Substitutions in a minibinder against an ABC transporter domain-containing protein

The surface that the binder covered on its target, an ABC transporter domain-containing protein, was built mainly from helices and the loops beside them, with a little strand. It mixed leucine, valine, methionine and aromatic side chains with several arginines and acidic residues. The binder was a helical miniprotein of 68 residues.

Target sequence: MPSHPRHRAATPSIDDAAPPGEREGHGERDVGTAVRAVEPPDPADLAVDLQGIHKSFGKAHVLNGVDLQIPRGVIAGFLGPNGSGKSTTIRVLLGLLRADSGTATVLGRDAWRDAVDAHRHLAYVPGDVNLWPGLTGGECIDLLCRMRGGTREGAVAELTERFQLDPRKKSRAYSKGNRQKVALIAALASDAELLVLDEPTSGLDPLMEREFQEVVRQRRAEGVSVLLSSHILSEVEQLCDTVAIIREGSVVEQGRLEDMRHLTRVTIDVITAHDPALLDDSMDLGELQIHEMAEGFHITGQVEPAALQDMLPGLHSLHVRQLHVAPASLEELFMRHYRAEPHGEAGQAAGPGGVVGVETRAPGKPAKPDPS

Starting binder sequence: SDEEELLEAILAVFDSRNSPDETKDKYAKELVKALRKVPDPDVLLRLIKEAGKEKGVPQREIEFSLIY

A model of the two together, with the target as the first chain:
Amino acid sequence: MPSHPRHRAATPSIDDAAPPGEREGHGERDVGTAVRAVEPPDPADLAVDLQGIHKSFGKAHVLNGVDLQIPRGVIAGFLGPNGSGKSTTIRVLLGLLRADSGTATVLGRDAWRDAVDAHRHLAYVPGDVNLWPGLTGGECIDLLCRMRGGTREGAVAELTERFQLDPRKKSRAYSKGNRQKVALIAALASDAELLVLDEPTSGLDPLMEREFQEVVRQRRAEGVSVLLSSHILSEVEQLCDTVAIIREGSVVEQGRLEDMRHLTRVTIDVITAHDPALLDDSMDLGELQIHEMAEGFHITGQVEPAALQDMLPGLHSLHVRQLHVAPASLEELFMRHYRAEPHGEAGQAAGPGGVVGVETRAPGKPAKPDPS
Amino acid sequence: SDEEELLEAILAVFDSRNSPDETKDKYAKELVKALRKVPDPDVLLRLIKEAGKEKGVPQREIEFSLIY
């Protein structure tokens, strides 16, 4: 049954579809919510809303029903291995690629139909930055900023200094890292409402990665929304408020990182004076590893948070000499997602430190030697 | 006018997108010069729409050729 015509009066009111006893404004005819179009953004509003996005190239099904919701005003991480569909998803939300099915909304606009208007309010850094080889870095930044409608006063000069870019060199003379800096400076200097950053630290050294993170945190503190794709868990863990994990063209997990930490297991690393074997059936240590030392026992492993409460009396009775208890890293949580393969062969259940698809550097080394 | 110069520069960059690097660089430099004479970003948006209409391509293809 169609709704009655809504009253569109300048006064914010529901349609007057039922004047006699149904009162003004309770009719269903119209969205008596016309006033909502002028309200300031609600922090719960979405900057990005992808629902059921499918995309195939021939027989290759690259996106298989992507659902991705990015709140405004947060740094949202989009984590997954290379080839999982991250860049294709970003191209869909930018309107550079049309989805086969589903709906895509960016800043309240249809991603395909209204892409050009949406691009006035967002800044995009592609995963592979290509510049005009004969233009200088400064000219490239100028072009990119003008295409996006503007910059914050003084921001280009500040960021050029912070990222240590010589803007007078021609782009042909830049390293990959310097080309990346050009794109980052242009995006971070913009007055955009949304930053879409595809693998944004590729080619940056660790000092520049730190500068990038600080600038992004500053933009977020100013109310800017950020979508950051990465295959590097530590980058997401250090910088993002939320995460969506994509694998084989589908989002397999999404939510606030803070909430996910509350669901992680607890890492136990304790040294006791007495043998844990002295604890009869009163404490289950089955998932913990126990190693005898010259002057005690080293107990390590992970437990459910609730089990920690039950373990404390037993640990106390063993005369604790050293205790470290911390939430398990998100690396361990995310590796459980990767290890939940269809047949979950135990052979790939990595021991400590055997993390697949996540790169880490050993502490104390300047650079990891290439083994091959 | 400055707007006419900018529109011509946009079209030249689009037309040369598959040309050798030297030709593309020449037109990119001319585009930067023309952009500096037209500071209003709303005019640039309008001219990109006009260029797309003139070339018979979606506006996004013009925009893409200017950036990538």

Nothing here was measured at the bench: the structures and the binding outcomes are all predictions. In the starting model, the binder's second helix lay along target residues W132 to L135 and D142 to R146, while its third and fourth helices faced V116, H119, R120 and M147. Each trial made a substitution in the template, meaning the best design up to that point, and was judged against it.

Trial 1 made Y68N, and of the two designs, the template was predicted to be the better binder. The tyrosine, at the binder's C-terminus, had rested against target Y124 and P126. With asparagine there, the binder could not be placed reliably, so there were no new contacts to interpret. A small amide was probably a poor substitute for a broad ring lying against other rings.

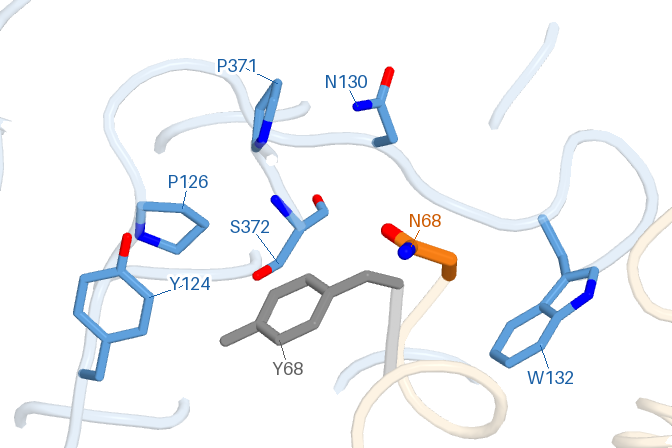
Y68N near target Y124, P126 and W132, with the old side chain in gray, the new one in orange and target residues in blue. Only one of the repeated predictions is pictured each time, with dashes for its possible hydrogen bonds; the description keeps to bonds found in a majority of the models.

With L66H, in trial 2, recognition of the target was expected to deteriorate. The leucine, on the fourth helix, had made a nonpolar contact with target M147. The variant's position on the target was uncertain, but a polar imidazole would plausibly be a less suitable partner for methionine.

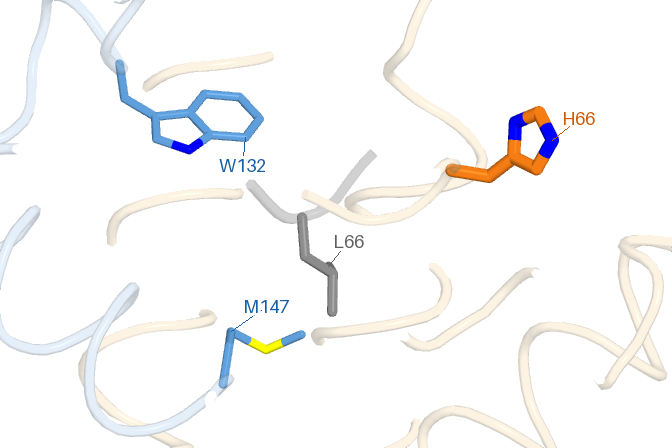
L66H, laid onto the earlier design's pose, with target W132 and M147.

The binder bearing I67D, in trial 3, was predicted to engage the target less tightly than the template did. The isoleucine had sat against target L144 and M147, and no dependable arrangement emerged with aspartate. A carboxylate on so short a side chain would likely have to shed water among those nonpolar groups, with little in return.

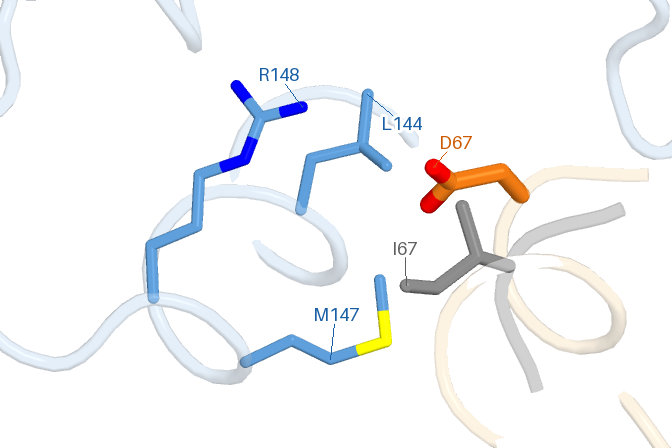
I67D with target L144, M147 and R148.

Trial 4 set Y68I against the template, and the prediction favored the template. Tyrosine's packing against target Y124 and P126 again gave way to a complex too uncertain to read. Since both a polar and a nonpolar replacement fell short, the position seemed to need something more specific than hydrophobicity, perhaps the reach, flat face or hydroxyl of tyrosine.

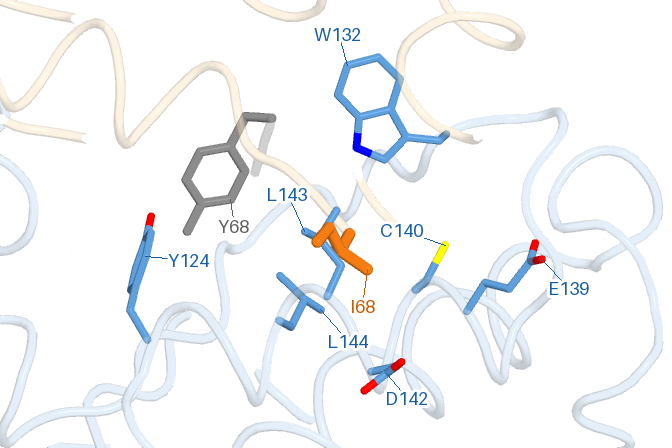
Y68I, superimposed on the earlier design's pose, with target residues including Y124, W132 and L143.

When D42R was made in trial 5, computed recognition of the target worsened. The aspartate, on the third helix, had formed a salt bridge with target R120, and the variant found no well-defined placement. Reversing the charge removed that pairing, which this template may have depended on, although no reliable structure confirmed it.

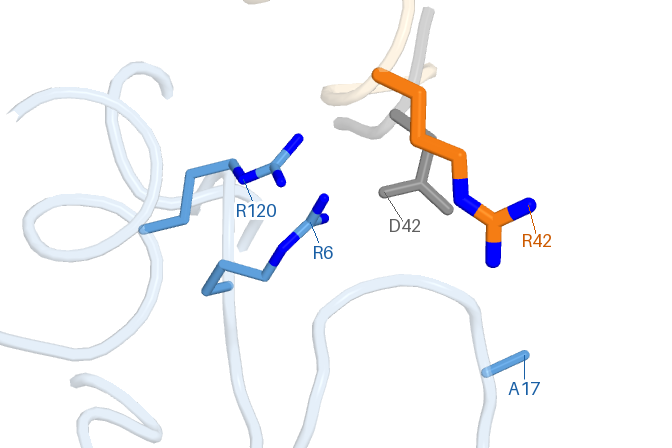
D42R with target R6, A17 and R120.

In trial 6, the binder carrying L45F was modelled as holding the target more tightly than the template did. Leucine at this third-helix position had touched target V116 and R120, whereas phenylalanine lay against R120 alone. An aromatic face can pack well along an arginine, but the contacts did not by themselves explain the gain. The variant became the template.

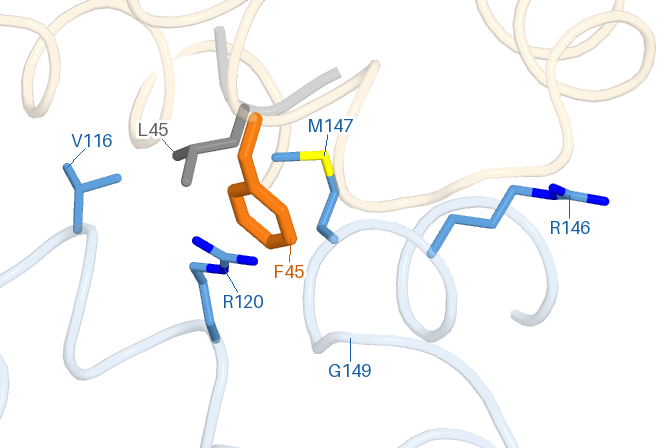
L45F with target V116, R120, M147 and G149.

Between the R60S variant of trial 7 and the template, the better predicted binder was the template. The arginine, on the fourth helix, had lain against target W112 and hydrogen bonded to its backbone. Serine bonded to the backbone of target G95 instead. Elsewhere, binder Y68 gained a hydrogen bond to the target's Y124 backbone and contact with P126, while binder E63 lost touch with target V116. The new bonds apparently did not make up for a long side chain resting on tryptophan.

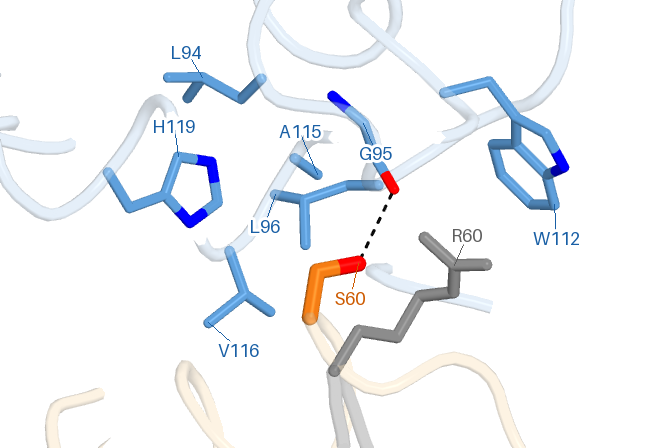
R60S with target G95, W112 and V116.

With I67K, in trial 8, recognition of the target was predicted to improve. Isoleucine had contacted target L144 and M147; lysine kept M147 and brought its charge close to target R120. Binder F45 picked up target G149, but binder D42 lost its salt bridge to R120, and binder E63 lost its contact with V116 and its hydrogen bond to H119. These changes offered no clear reason for a gain. Unlike aspartate, however, lysine has a long hydrocarbon stem that may cover methionine while holding the charge farther away. I67K was carried forward.

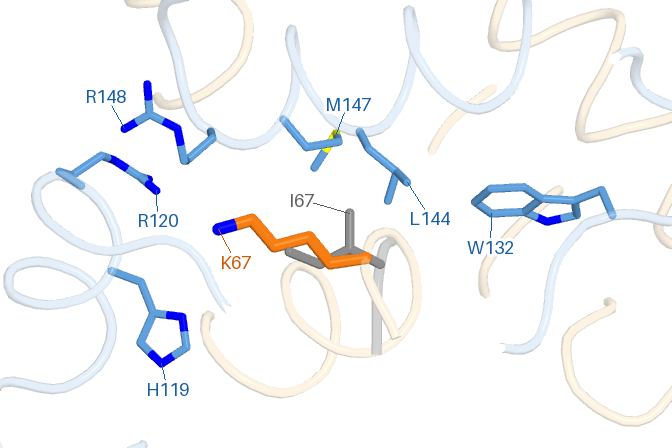
I67K with target H119, R120, L144 and M147.

The binder bearing E63L, in trial 9, was computed to engage the target more tightly than the template did. In that template the glutamate had formed a salt bridge with target R120, whereas leucine settled against target V116 and H119. Binder D42 recovered its bridge to R120, binder F45 exchanged target G149 for V116, and binder D25 gained target W132 while losing its bridge to R172. Nonpolar cover probably suited this patch, especially as R120 still had an acidic partner. E63L joined the template.

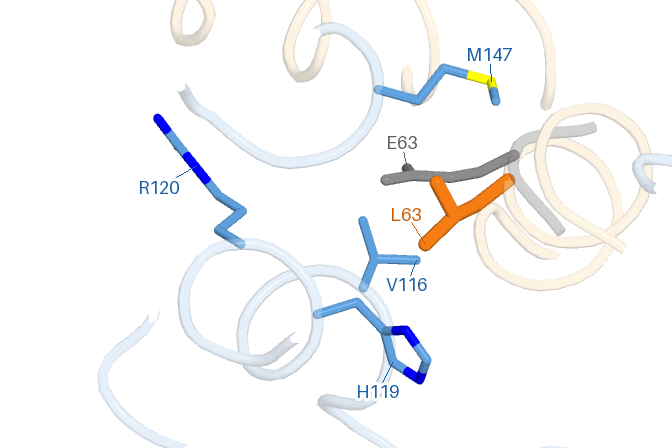
E63L with target V116, H119 and R120.

Trial 10 made D25L, and of the two designs, the template was by far the better predicted binder. The aspartate, on the second helix, had fitted against target W132, P133 and G134, with a hydrogen bond to the G134 backbone. Leucine touched G134 and L135, the binder shifted on the target, and binder V32 lost contact with target L143. A leucine side chain cannot accept a hydrogen bond, so the shift suggested that this bond helped hold the helix in register with the loop.

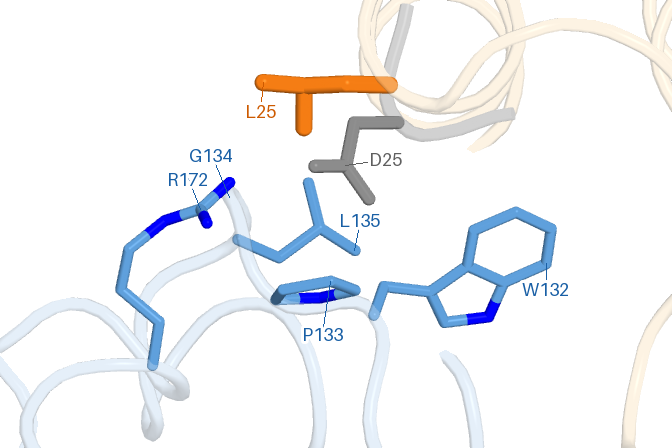
D25L with target W132, P133, G134 and L135.

Once V32A was made in trial 11, modelled recognition of the target improved. Valine, on the second helix, had pressed against target L143, while alanine only grazed L143 and R146. Contacts appeared between binder D21 and target P133, binder P41 and target R120, and binder F45 and target H119. Binder A28 and L66 lost their packing against target L135 and M147, respectively, and binder K67 lost a hydrogen bond to H119. The smaller side chain may have let the helices settle more favorably as a whole. V32A was kept.

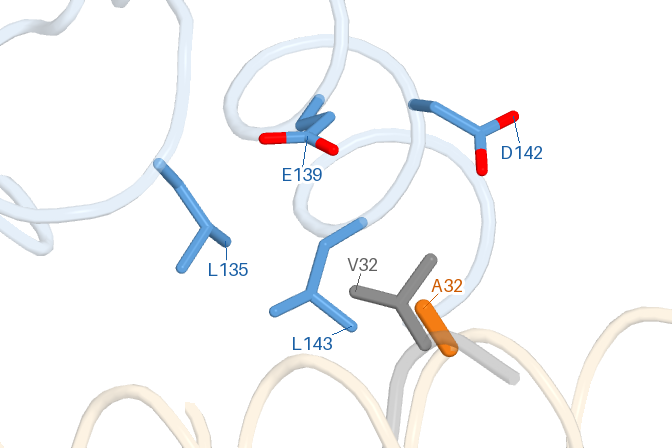
V32A with target L135, E139, D142 and L143.

In trial 12, the binder with L35F was predicted to hold the target far less tightly than the template did. Leucine, a turn beyond A32, had leaned on target R146, and phenylalanine reached L143 and M147 as well. Although binder D25 gained target P133, binder R36, P41 and F45 lost their packing against target R146, R120 and H119, respectively. The ring probably acted as a wedge, making contacts of its own while undoing some that had come with V32A.

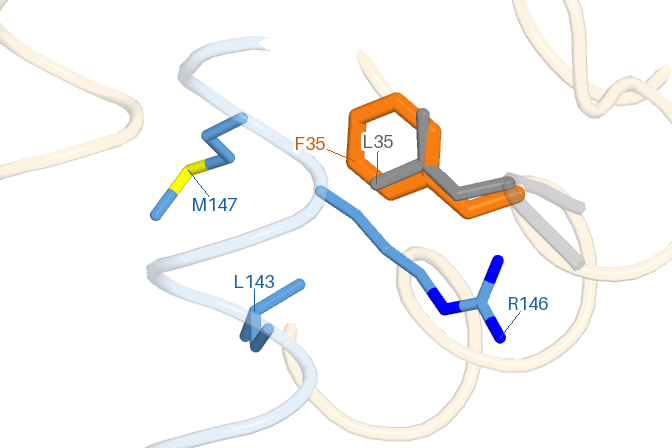
L35F with target L143, R146 and M147.

Trial 13 compared F45N with the template, and neither was clearly the better predicted binder. Phenylalanine had by now spanned target V116, H119 and R120, while asparagine kept only R120. The ring was evidently dispensable in this background. Both side chains have flat groups that might lie along arginine, as leucine does not, but that remained a guess. The template retained F45.

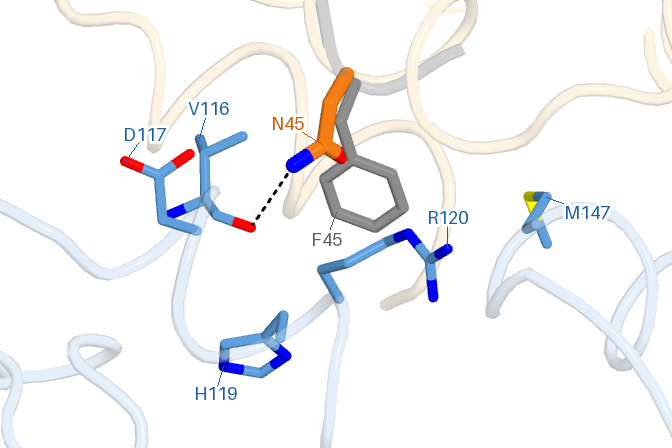
F45N with target V116, H119 and R120.

When D42R was made again in trial 14, on the updated template, predicted recognition continued essentially unaltered. The salt bridge to target R120 gave way to a glancing contact, and binder P41 also came away from R120. The substitutions adopted since trial 5 may have left the interface less reliant on this charge pair. D42 stayed in place.

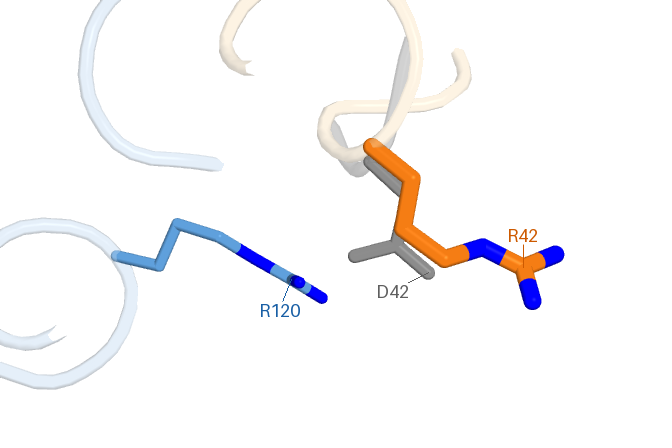
D42R with target R120.

The binder bearing D21N, in trial 15, was expected to engage the target about as tightly as the template did. Aspartate and asparagine, early in the second helix, both rested on target P133. They are nearly the same shape, and the charge seemed to matter little against a proline. The template was unchanged.

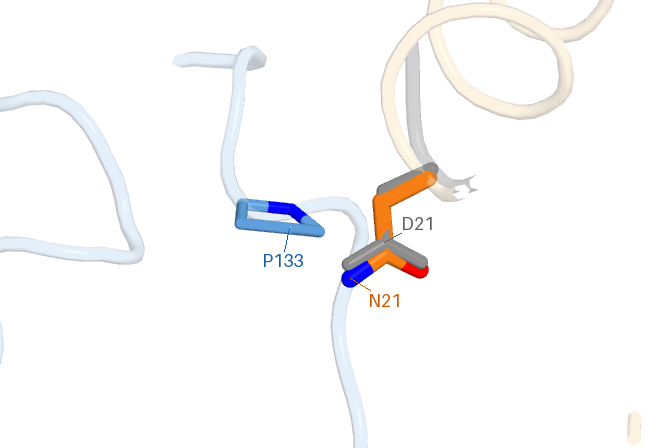
D21N with target P133.

Between the L66Y variant of trial 16 and the template, the prediction favored neither. Leucine by this stage only brushed target W132 and M147, and tyrosine made fuller contact with M147 to no evident benefit. Its larger nonpolar face may suit methionine better than histidine's did, though the two were tried on different templates. L66 was retained.

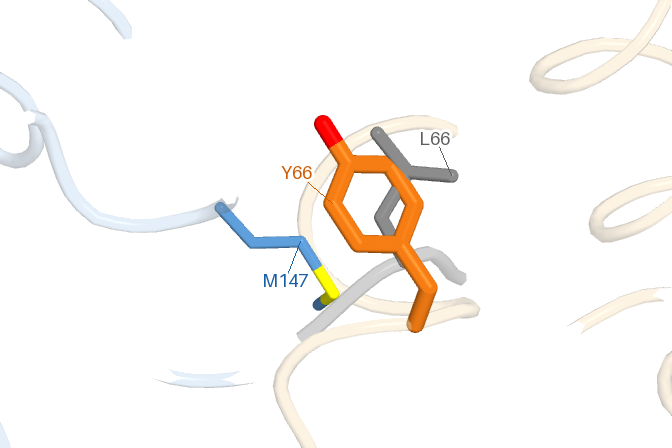
L66Y with target M147.

With L44D, in trial 17, recognition of the target was predicted to deteriorate sharply. Leucine, on the third helix, had packed against target M147, whereas aspartate made only a marginal contact with R146. Binder P41 lost target R120, and binder K49 lost its salt bridge to target D117. As with I67D, the likely cost was replacing nonpolar cover on M147 with a short, charged group.

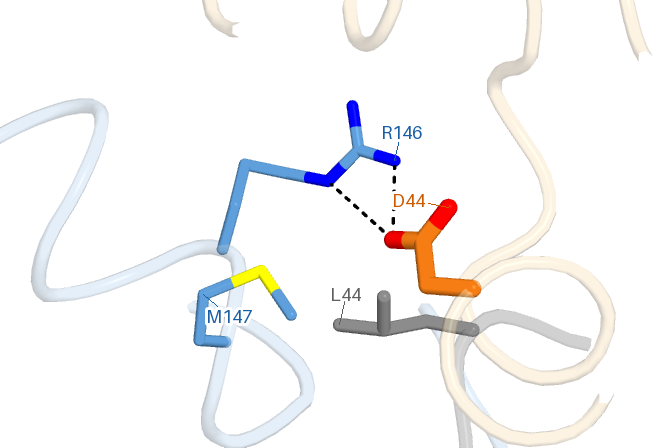
L44D with target R146 and M147.

The best design overall was V32A+L45F+E63L+I67K. It was predicted to bind far better than the starting design, and its interface was modelled with confidence.

Final binder sequence: SDEEELLEAILAVFDSRNSPDETKDKYAKELAKALRKVPDPDVLFRLIKEAGKEKGVPQREILFSLKY

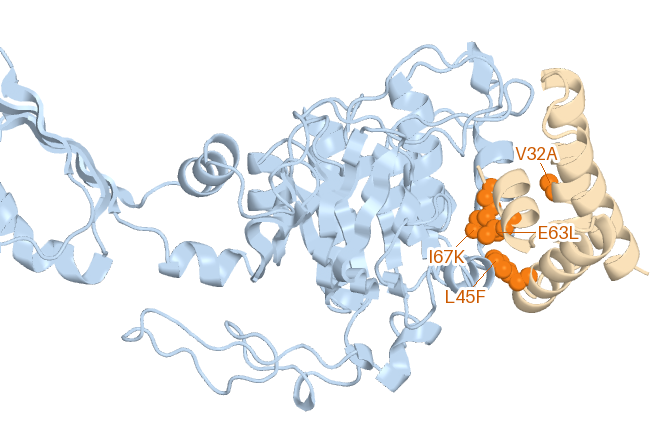
The whole final complex, with the target in pale blue, the binder in pale orange and the side chains of V32A+L45F+E63L+I67K as orange spheres.

Taken together, the predictions favored nonpolar cover over target M147, V116 and H119. On the binder, that meant leucine at 44, leucine over glutamate at 63, and the long side chain of lysine at 67. Phenylalanine was preferred to leucine at 45, beside target R120, although asparagine later did about as well. Around this center they favored more specific partners: binder D25 bonded to the target's G134 backbone, binder R60 along target W112, and binder Y68 against target Y124. Facing target L143 and R146, modest size was preferred, with alanine at binder position 32 and leucine at 35.

The largest predicted penalties came from leucine at binder position 25, phenylalanine at 35 and aspartate at 44. The predictions also argued against serine at 60, histidine at 66, aspartate at 67, and asparagine or isoleucine at 68. They left room for asparagine at 21 and tyrosine at 66, and tolerated arginine at 42 only in the later template.